The target was 5-hydroxyisourate hydrolase from leotiomyceta.

Target sequence: MSTPTTPKPPITCHILDTTLGRPAPSIPVTLTLHNPSSTTSTTTPLKFTSTTNTDGRVTAWEPATPFSSLTLHDAYAAQAGDASFSLTFDTGAYFHQRGIAAFFPEVVVRFLVREAERRAGEHFHVPVLVGPFGYTTYRGS

Starting minibinder sequence: NNPMYTVAQVKDWAEHGRSDEIRILAKLILSGFDELSRTTDPDTRAMLQGEIRYFENRLKAALAQ

Co-folded model of the target and the binder:
Amino acid sequence: MSTPTTPKPPITCHILDTTLGRPAPSIPVTLTLHNPSSTTSTTTPLKFTSTTNTDGRVTAWEPATPFSSLTLHDAYAAQAGDASFSLTFDTGAYFHQRGIAAFFPEVVVRFLVREAERRAGEHFHVPVLVGPFGYTTYRGS
Amino acid sequence: NNPMYTVAQVKDWAEHGRSDEIRILAKLILSGFDELSRTTDPDTRAMLQGEIRYFENRLKAALAQ
Repeated sequence: MSTPTTPKPPITCHILDTTLGRPAPSIPVTLTLHNPSSTTSTTTPLKFTSTTNTDGRVTAWEPATPFSSLTLHDAYAAQAGDASFSLTFDTGAYFHQRGIAAFFPEVVVRFLVREAERRAGEHFHVPVLVGPFGYTTYRGS
Repeated sequence: NNPMYTVAQVKDWAEHGRSDEIRILAKLILSGFDELSRTTDPDTRAMLQGEIRYFENRLKAALAQ
């Protein structure tokens, strides 16, 4: 594995535990593209999955279904117009494993990638600061 | 990107800050400093620096309350 790495995905995220002031590792994350242009006959969302690393980051995505080989890169490049996304973080399981009954069974962040921003090559980073009873998210750099 | 606060200041706020918000924001900044010390990838460093600045701005606002 000494070959050049895949280019950075257009969407990344970072999950931090505000109870501890530390990264939240090993959280399953689903990225959903709600309005894909990659097929002409479907309104079925495309889903991609990952898990946060030891620093609480997602830096790569895989297709969620074994029947699809369409990568995030391909779906993103094929998009016409604005792209509607959501990130779903399995934070309830994270707190449950730590003996905490969180109010949120998961955290969902819905956002829009405008066509002009995508064509300009902008990157979309989504930090999420999560506690058992509240969360904050914003668009990072 | 110069840090807004010294490591010593942030460590003091993490331990002794007057509110939970101050203490947690300070801890998040220290976590960012730690990750930055181990990160060589320029893109990841840029994201980290932006996150640290966000926490610094939130901390500044919390300190002013």

All structures and binding effects described here were computed, not measured.

The first mutant carried p.Phe55Arg. In the starting design, which served as the baseline, Phe55 on binder helix 3 rested against target Leu16 and Leu129. The mutant was predicted to bind far more weakly and could not be placed reliably on the target. A charged guanidinium group was probably a poor partner for leucines, which offer nothing to replace the water it sheds on burial.

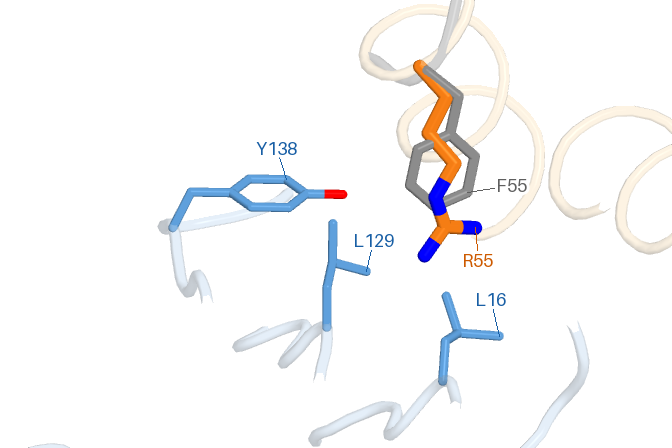
The p.Phe55Arg mutation on the baseline pose, with the old side chain gray, the new one orange, and target Leu16, Leu129 and Tyr138 blue. Only one of the repeated predictions is pictured each time, with dashes for its possible hydrogen bonds; the text counts only contacts that most of the models share.

The next mutant combined p.Glu35Ala on helix 2 with p.Met47Ile and p.Glu51Tyr on helix 3. Binder Glu35 had lain against target Asp55 and formed a salt bridge with target Arg57, while binder Met47 had touched target His125. Binder Glu51 had hydrogen-bonded to target His14 and His125 and also paired with Arg57. The combination came out far behind in the prediction, with no dependable binding mode. Removing both carboxylates from around the arginine was a plausible cause, although no single mutation could be blamed.

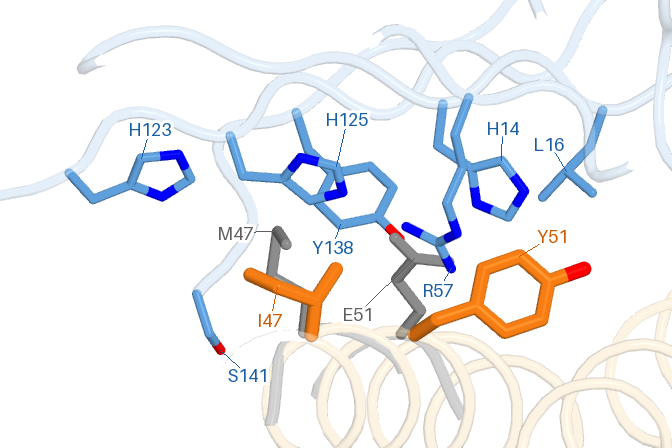
The p.Glu51Tyr and p.Met47Ile mutations on the baseline pose, near target His14, Arg57 and His125.

Another mutant joined p.Ser31Tyr, p.Gly50Asn and p.Glu51Trp. Binder Ser31, on helix 2, had grazed target Gly21 and Pro23, and binder Gly50, next to Glu51 and its polar network, had just reached target Ser141. Together the mutations were predicted to be severely damaging, and no convincing complex emerged. Tryptophan could not reproduce the glutamate's salt bridge, and the three larger side chains may also have crowded the interface.

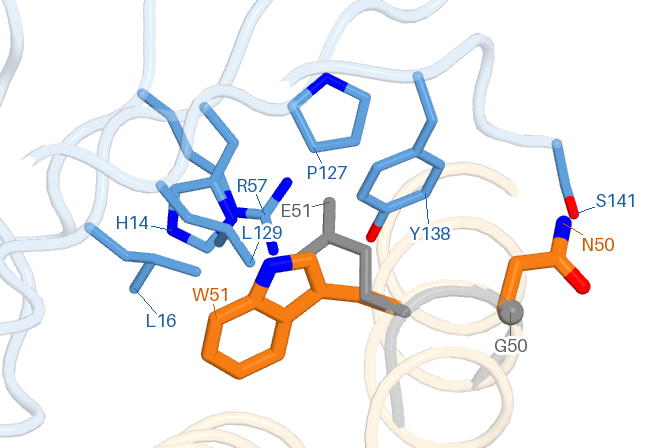
The p.Glu51Trp and p.Gly50Asn mutations on the baseline pose, near target His14, Arg57 and Ser141.

Two charge reversals, p.Glu35Lys and p.Arg58Glu, were then combined with p.Ser31Asn. Binder Glu35 had paired with target Arg57, whereas binder Arg58, on helix 3, had only brushed target Leu129 and Thr136, as binder Ser31 had brushed target Gly21 and Pro23. Much weaker binding was predicted, and the binder's placement was uncertain. Lysine might have suited target Asp55 while repelling Arg57, but its effect could not be separated from those of the other mutations.

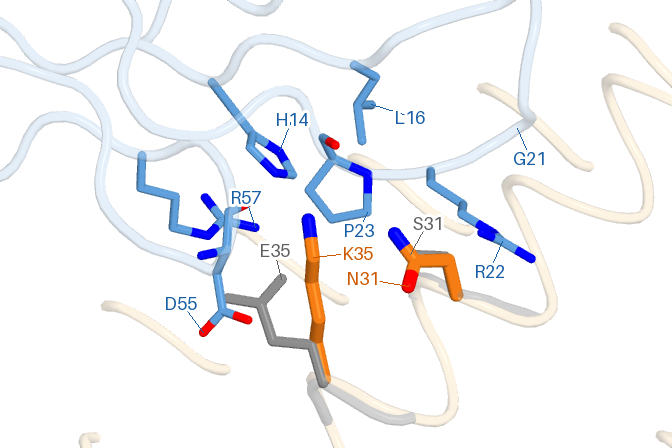
The p.Glu35Lys and p.Ser31Asn mutations on the baseline pose, near target Gly21, Pro23, Asp55 and Arg57.

The single mutation p.Glu51Arg replaced the binder glutamate that linked target His14, His125 and Arg57. It was predicted to be highly deleterious, leaving no trustworthy model of the complex. The longer, positive side chain probably repelled Arg57 and could not accept hydrogen bonds from the histidines. This result also made the loss of Glu51 a reasonable suspect in the earlier combinations that removed it.

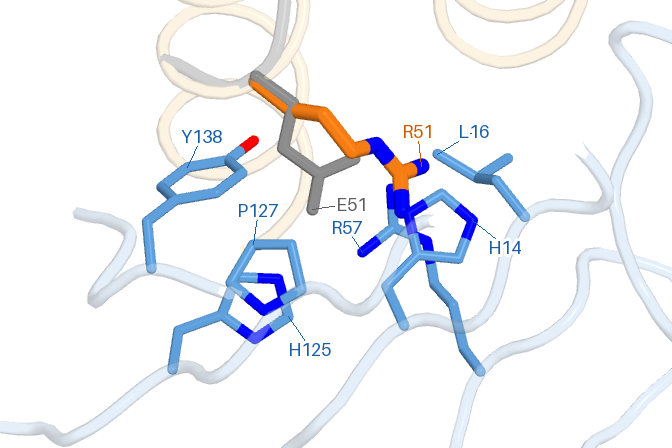
The p.Glu51Arg mutation on the baseline pose, among target His14, Arg57 and His125.

Next, p.Met47Ile was made alone in the starting design, where the methionine had leaned on target His125. This mutant was predicted to bind more tightly and became the baseline. Isoleucine lay against the same histidine, so the contacts did not explain the gain. The mutation had also been part of the mutant carrying p.Glu35Ala and p.Glu51Tyr, showing how a combination can conceal a favorable member.

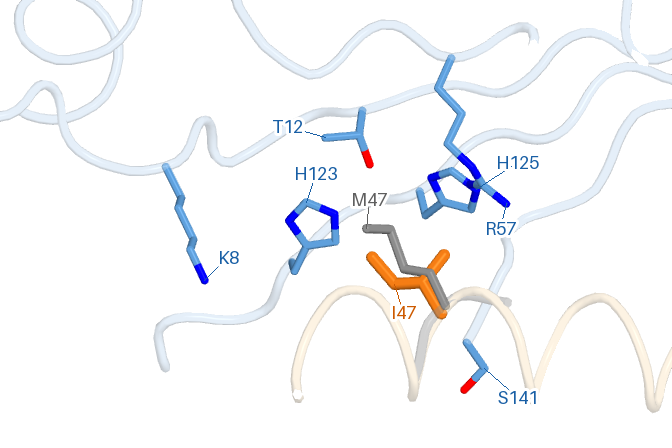
The p.Met47Ile mutation with target Thr12, Arg57, His123 and His125.

The mutation p.Ile47Glu put a charge in place of the isoleucine beside target His125. It was predicted to be neutral, and the baseline kept Ile47. The glutamate maintained that contact, hydrogen-bonded to target Thr12 and His123, and formed a salt bridge with target Arg57. Elsewhere, binder Thr44 and Glu51 gained packing against target Arg57 and Pro127, respectively, while binder Asp43 lost its salt bridge to target Lys8. That loss and the cost of desolvating a carboxylate may have offset the new interactions.

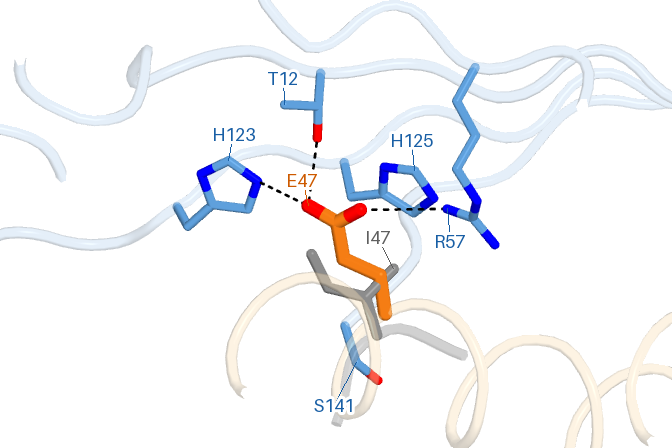
The p.Ile47Glu mutation with target Thr12, Arg57, His123 and His125.

Near the start of helix 3, p.Thr44Asp altered a binder residue that had made no lasting contact with the target. The mutant came out ahead in the prediction, and Asp44 joined Ile47 in the baseline. The aspartate formed a salt bridge with target Lys8, while the one from binder Asp43 disappeared. Since the lysine had exchanged partners, the advantage may have come from better geometry or from greater negative charge around it.

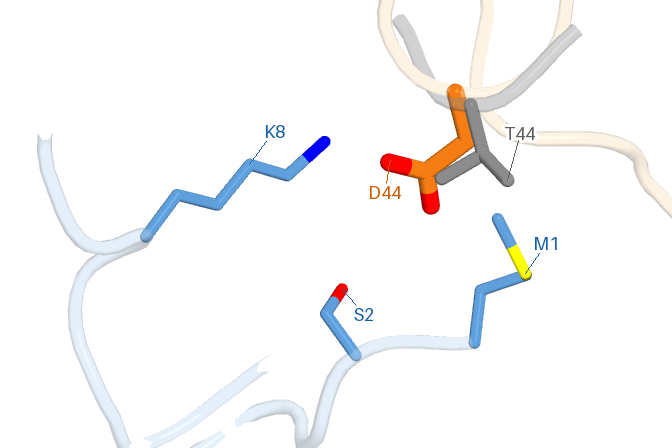
The p.Thr44Asp mutation with target Met1, Ser2 and Lys8.

The following mutant carried p.Ile24Gln, p.Glu35Gln and p.Glu51Asp. Binder Ile24, on helix 2, had nestled against target Thr18 and Gly21. Both binder glutamates had paired with target Arg57, and Glu51 had also packed against the histidines to which it hydrogen-bonded. The set was predicted to be harmful and was not retained. Binder Gln24 made only glancing contacts, and Gln35 exchanged the salt bridge for a hydrogen bond. Binder Asp51 kept the polar interactions but lost the packing on target His14 and His125. Looser fits at binder positions 24 and 51 may have contributed, despite new contacts from binder Leu28 to target Arg22 and from binder Leu48 to target Arg57.

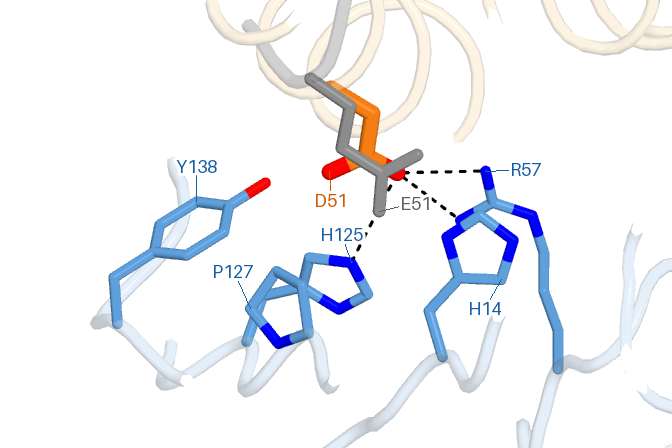
The p.Glu51Asp mutation with target His14, Arg57 and His125.

On helix 2, p.Asp20Arg reversed the charge of a binder residue with no consistent target partner. Predicted binding was essentially unchanged, and the baseline stood. The arginine reached target Thr19, but apparently too lightly to matter.

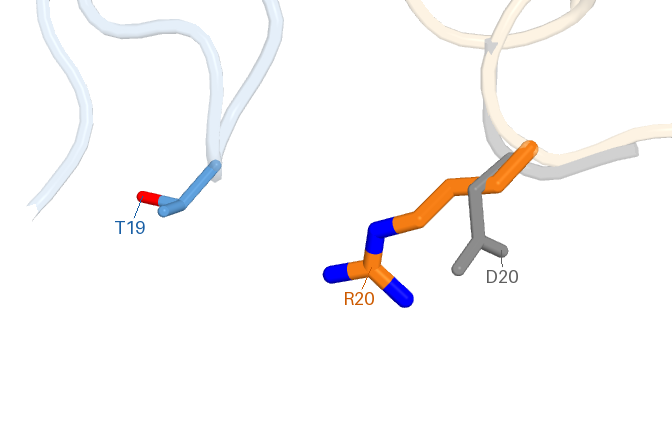
The p.Asp20Arg mutation with target Thr19.

The mutation p.Leu48Ile shifted the branch point of a helix 3 side chain that had only skimmed target Arg57. It was predicted to be harmless but offered no gain and was not adopted. Isoleucine made similarly faint contact, as might be expected at a peripheral position, although binder Leu28 now settled against target Arg22.

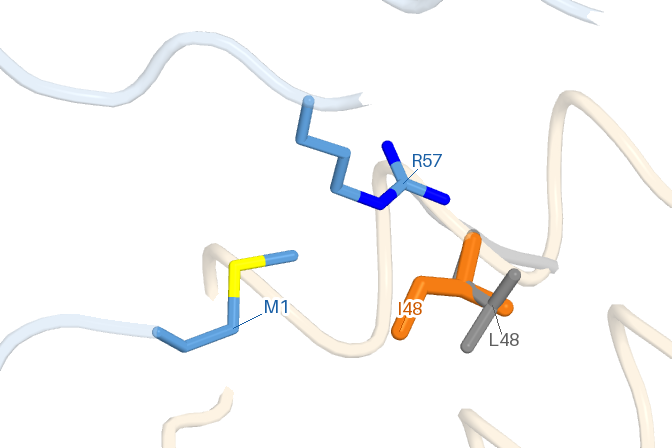
The p.Leu48Ile mutation with target Met1 and Arg57.

Both p.Asp20Arg and p.Leu48Ile then reappeared together with p.Phe55Leu. Of the three binder residues replaced, only Phe55 had made close contacts, with target Leu16 and Leu129. The combination was predicted to be advantageous, and all three mutations entered the baseline. Binder Arg20 now hydrogen-bonded to the backbone of target Thr19, and binder Leu28 again met target Arg22. Binder Ile48 and Leu55 only grazed target Arg57 and Leu129, respectively. Leucine, unlike the earlier arginine, kept position 55 nonpolar, and its smaller size may have let helix 2 sit closer to the target. It was not tested alone, however, so the gain belonged to the set.

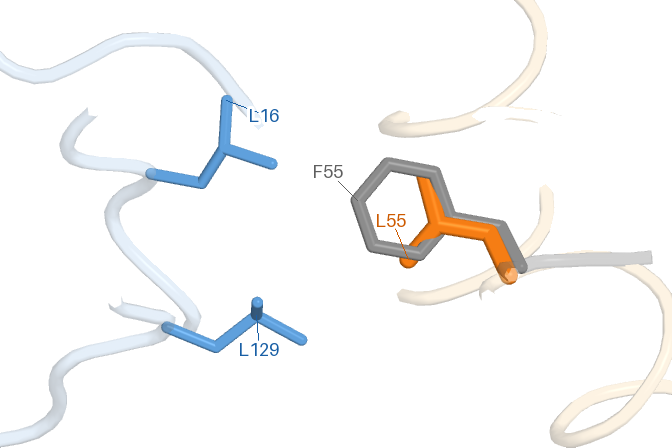
The p.Phe55Leu mutation with target Leu16 and Leu129.

This baseline next received p.Ile24His, p.Asp43Arg and p.Arg58Tyr. Binder Ile24 had fitted against target Thr18 and Gly21. Binder Asp43 had made slight contact with target Lys8, as had binder Arg58 with target Leu129 and Thr136. The mutant fell far behind in the prediction and had no well-defined position on the target. Histidine may have fitted poorly in the isoleucine's place, and arginine may have repelled Lys8, but neither effect was isolated.

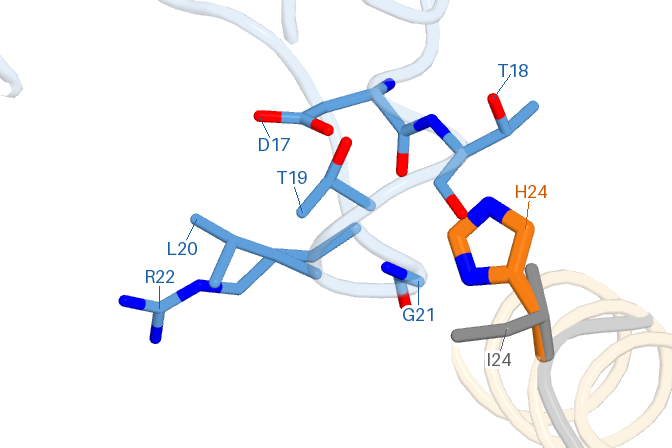
The p.Ile24His mutation on the baseline pose, near target Thr18, Thr19 and Gly21.

With p.Ile47Thr, a smaller, polar side chain replaced the binder isoleucine lying against target His125. The mutation was predicted to be tolerated, without improvement, so Ile47 stayed. Threonine preserved the histidine contact and hydrogen-bonded to the backbone of target Ser141, which perhaps compensated for its reduced nonpolar surface.

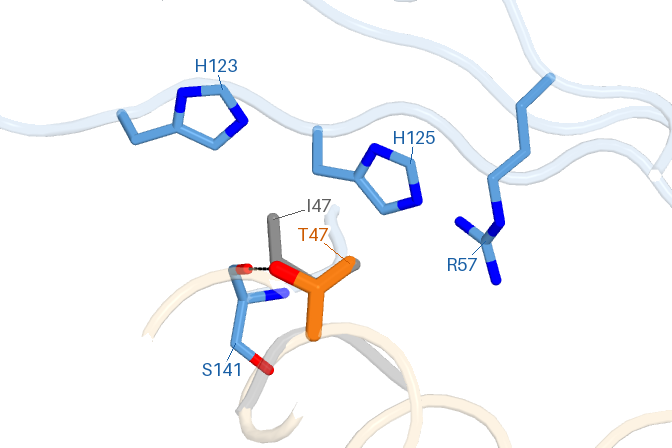
The p.Ile47Thr mutation with target His125 and Ser141.

The mutation p.Arg58Gln removed a binder charge at the fringe of target Leu129 and Thr136. The mutant came out level in the prediction and was not carried forward. Glutamine made no persistent target contact, suggesting that the arginine's light touch had contributed little.

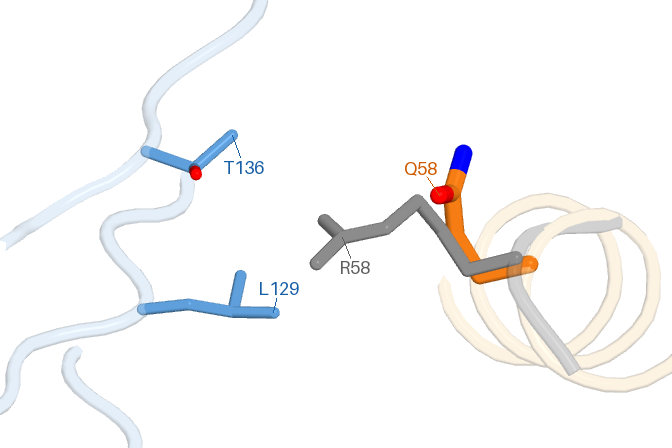
The p.Arg58Gln mutation with target Leu129 and Thr136.

Applied alone, p.Glu35Gln neutralized the binder glutamate that had paired with target Arg57 while lying close to the like charge of target Asp55. It was predicted to be neutral, and Glu35 was retained. Glutamine stayed against Asp55 and hydrogen-bonded to its backbone and to Arg57. Relief from repulsion, together with these bonds, probably balanced the lost salt bridge. Although the baseline had since changed, this pointed toward p.Ile24Gln or p.Glu51Asp as the liability in the earlier mutant containing all three.

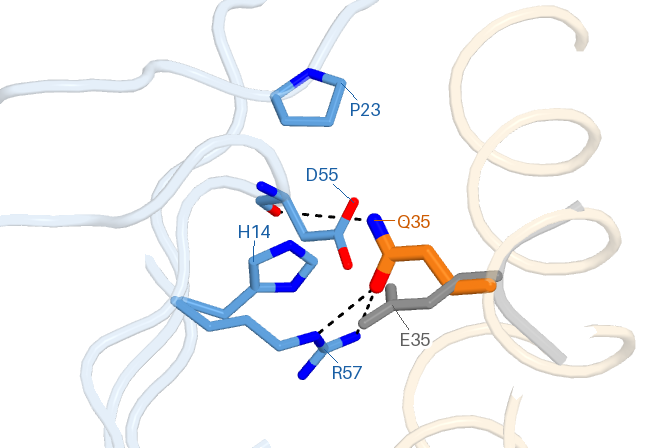
The p.Glu35Gln mutation with target Asp55 and Arg57.

The best design overall carried p.Asp20Arg, p.Thr44Asp, p.Met47Ile, p.Leu48Ile and p.Phe55Leu. It was predicted to bind far more tightly than the starting design, and its interface was modelled with confidence.

Final minibinder sequence: NNPMYTVAQVKDWAEHGRSREIRILAKLILSGFDELSRTTDPDDRAIIQGEIRYLENRLKAALAQ

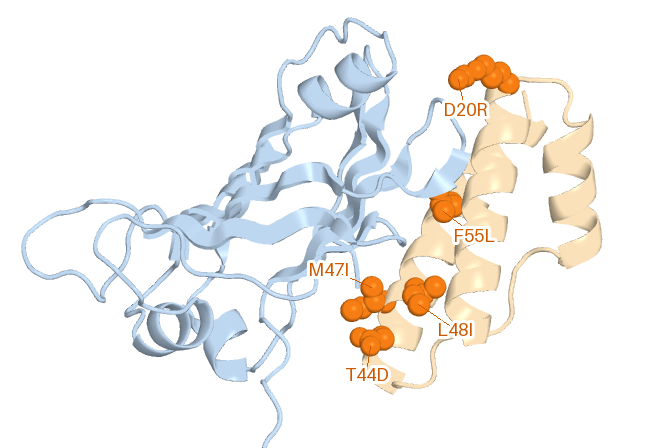
The final complex, with the target pale blue, the binder pale orange, and side chains that differed from the start as orange spheres.

For this target, the predictions most clearly favored glutamate at binder position 51, where it engaged target His14, His125 and Arg57. Every mutant that replaced it fell behind, as did both that replaced binder Ile24, although most of that evidence came from combinations. On helix 2, binder Ile24, Lys27 and Leu28 covered the target surface formed by Leu16, Thr18, Gly21 and Arg22, and binder Arg20 reached the backbone of target Thr19. Acidic residues were favored near target Lys8, which paired with binder Asp44 and with Asp41 in the preceding loop. Binder Arg38 paired with target Asp55 and binder Tyr54 lay against target Tyr138, but neither was varied.

At binder position 47, isoleucine was preferred to methionine against target His125, and glutamate and threonine, with polar partners available, did about as well as isoleucine. Binder position 35 accepted glutamate or glutamine, both able to engage target Arg57, and binder position 55 suited a nonpolar side chain. The predictions argued against arginine at binder positions 51 and 55 and, less certainly, against aromatic residues at 51, polar residues at 24, and positive charges facing target Arg57 or Lys8.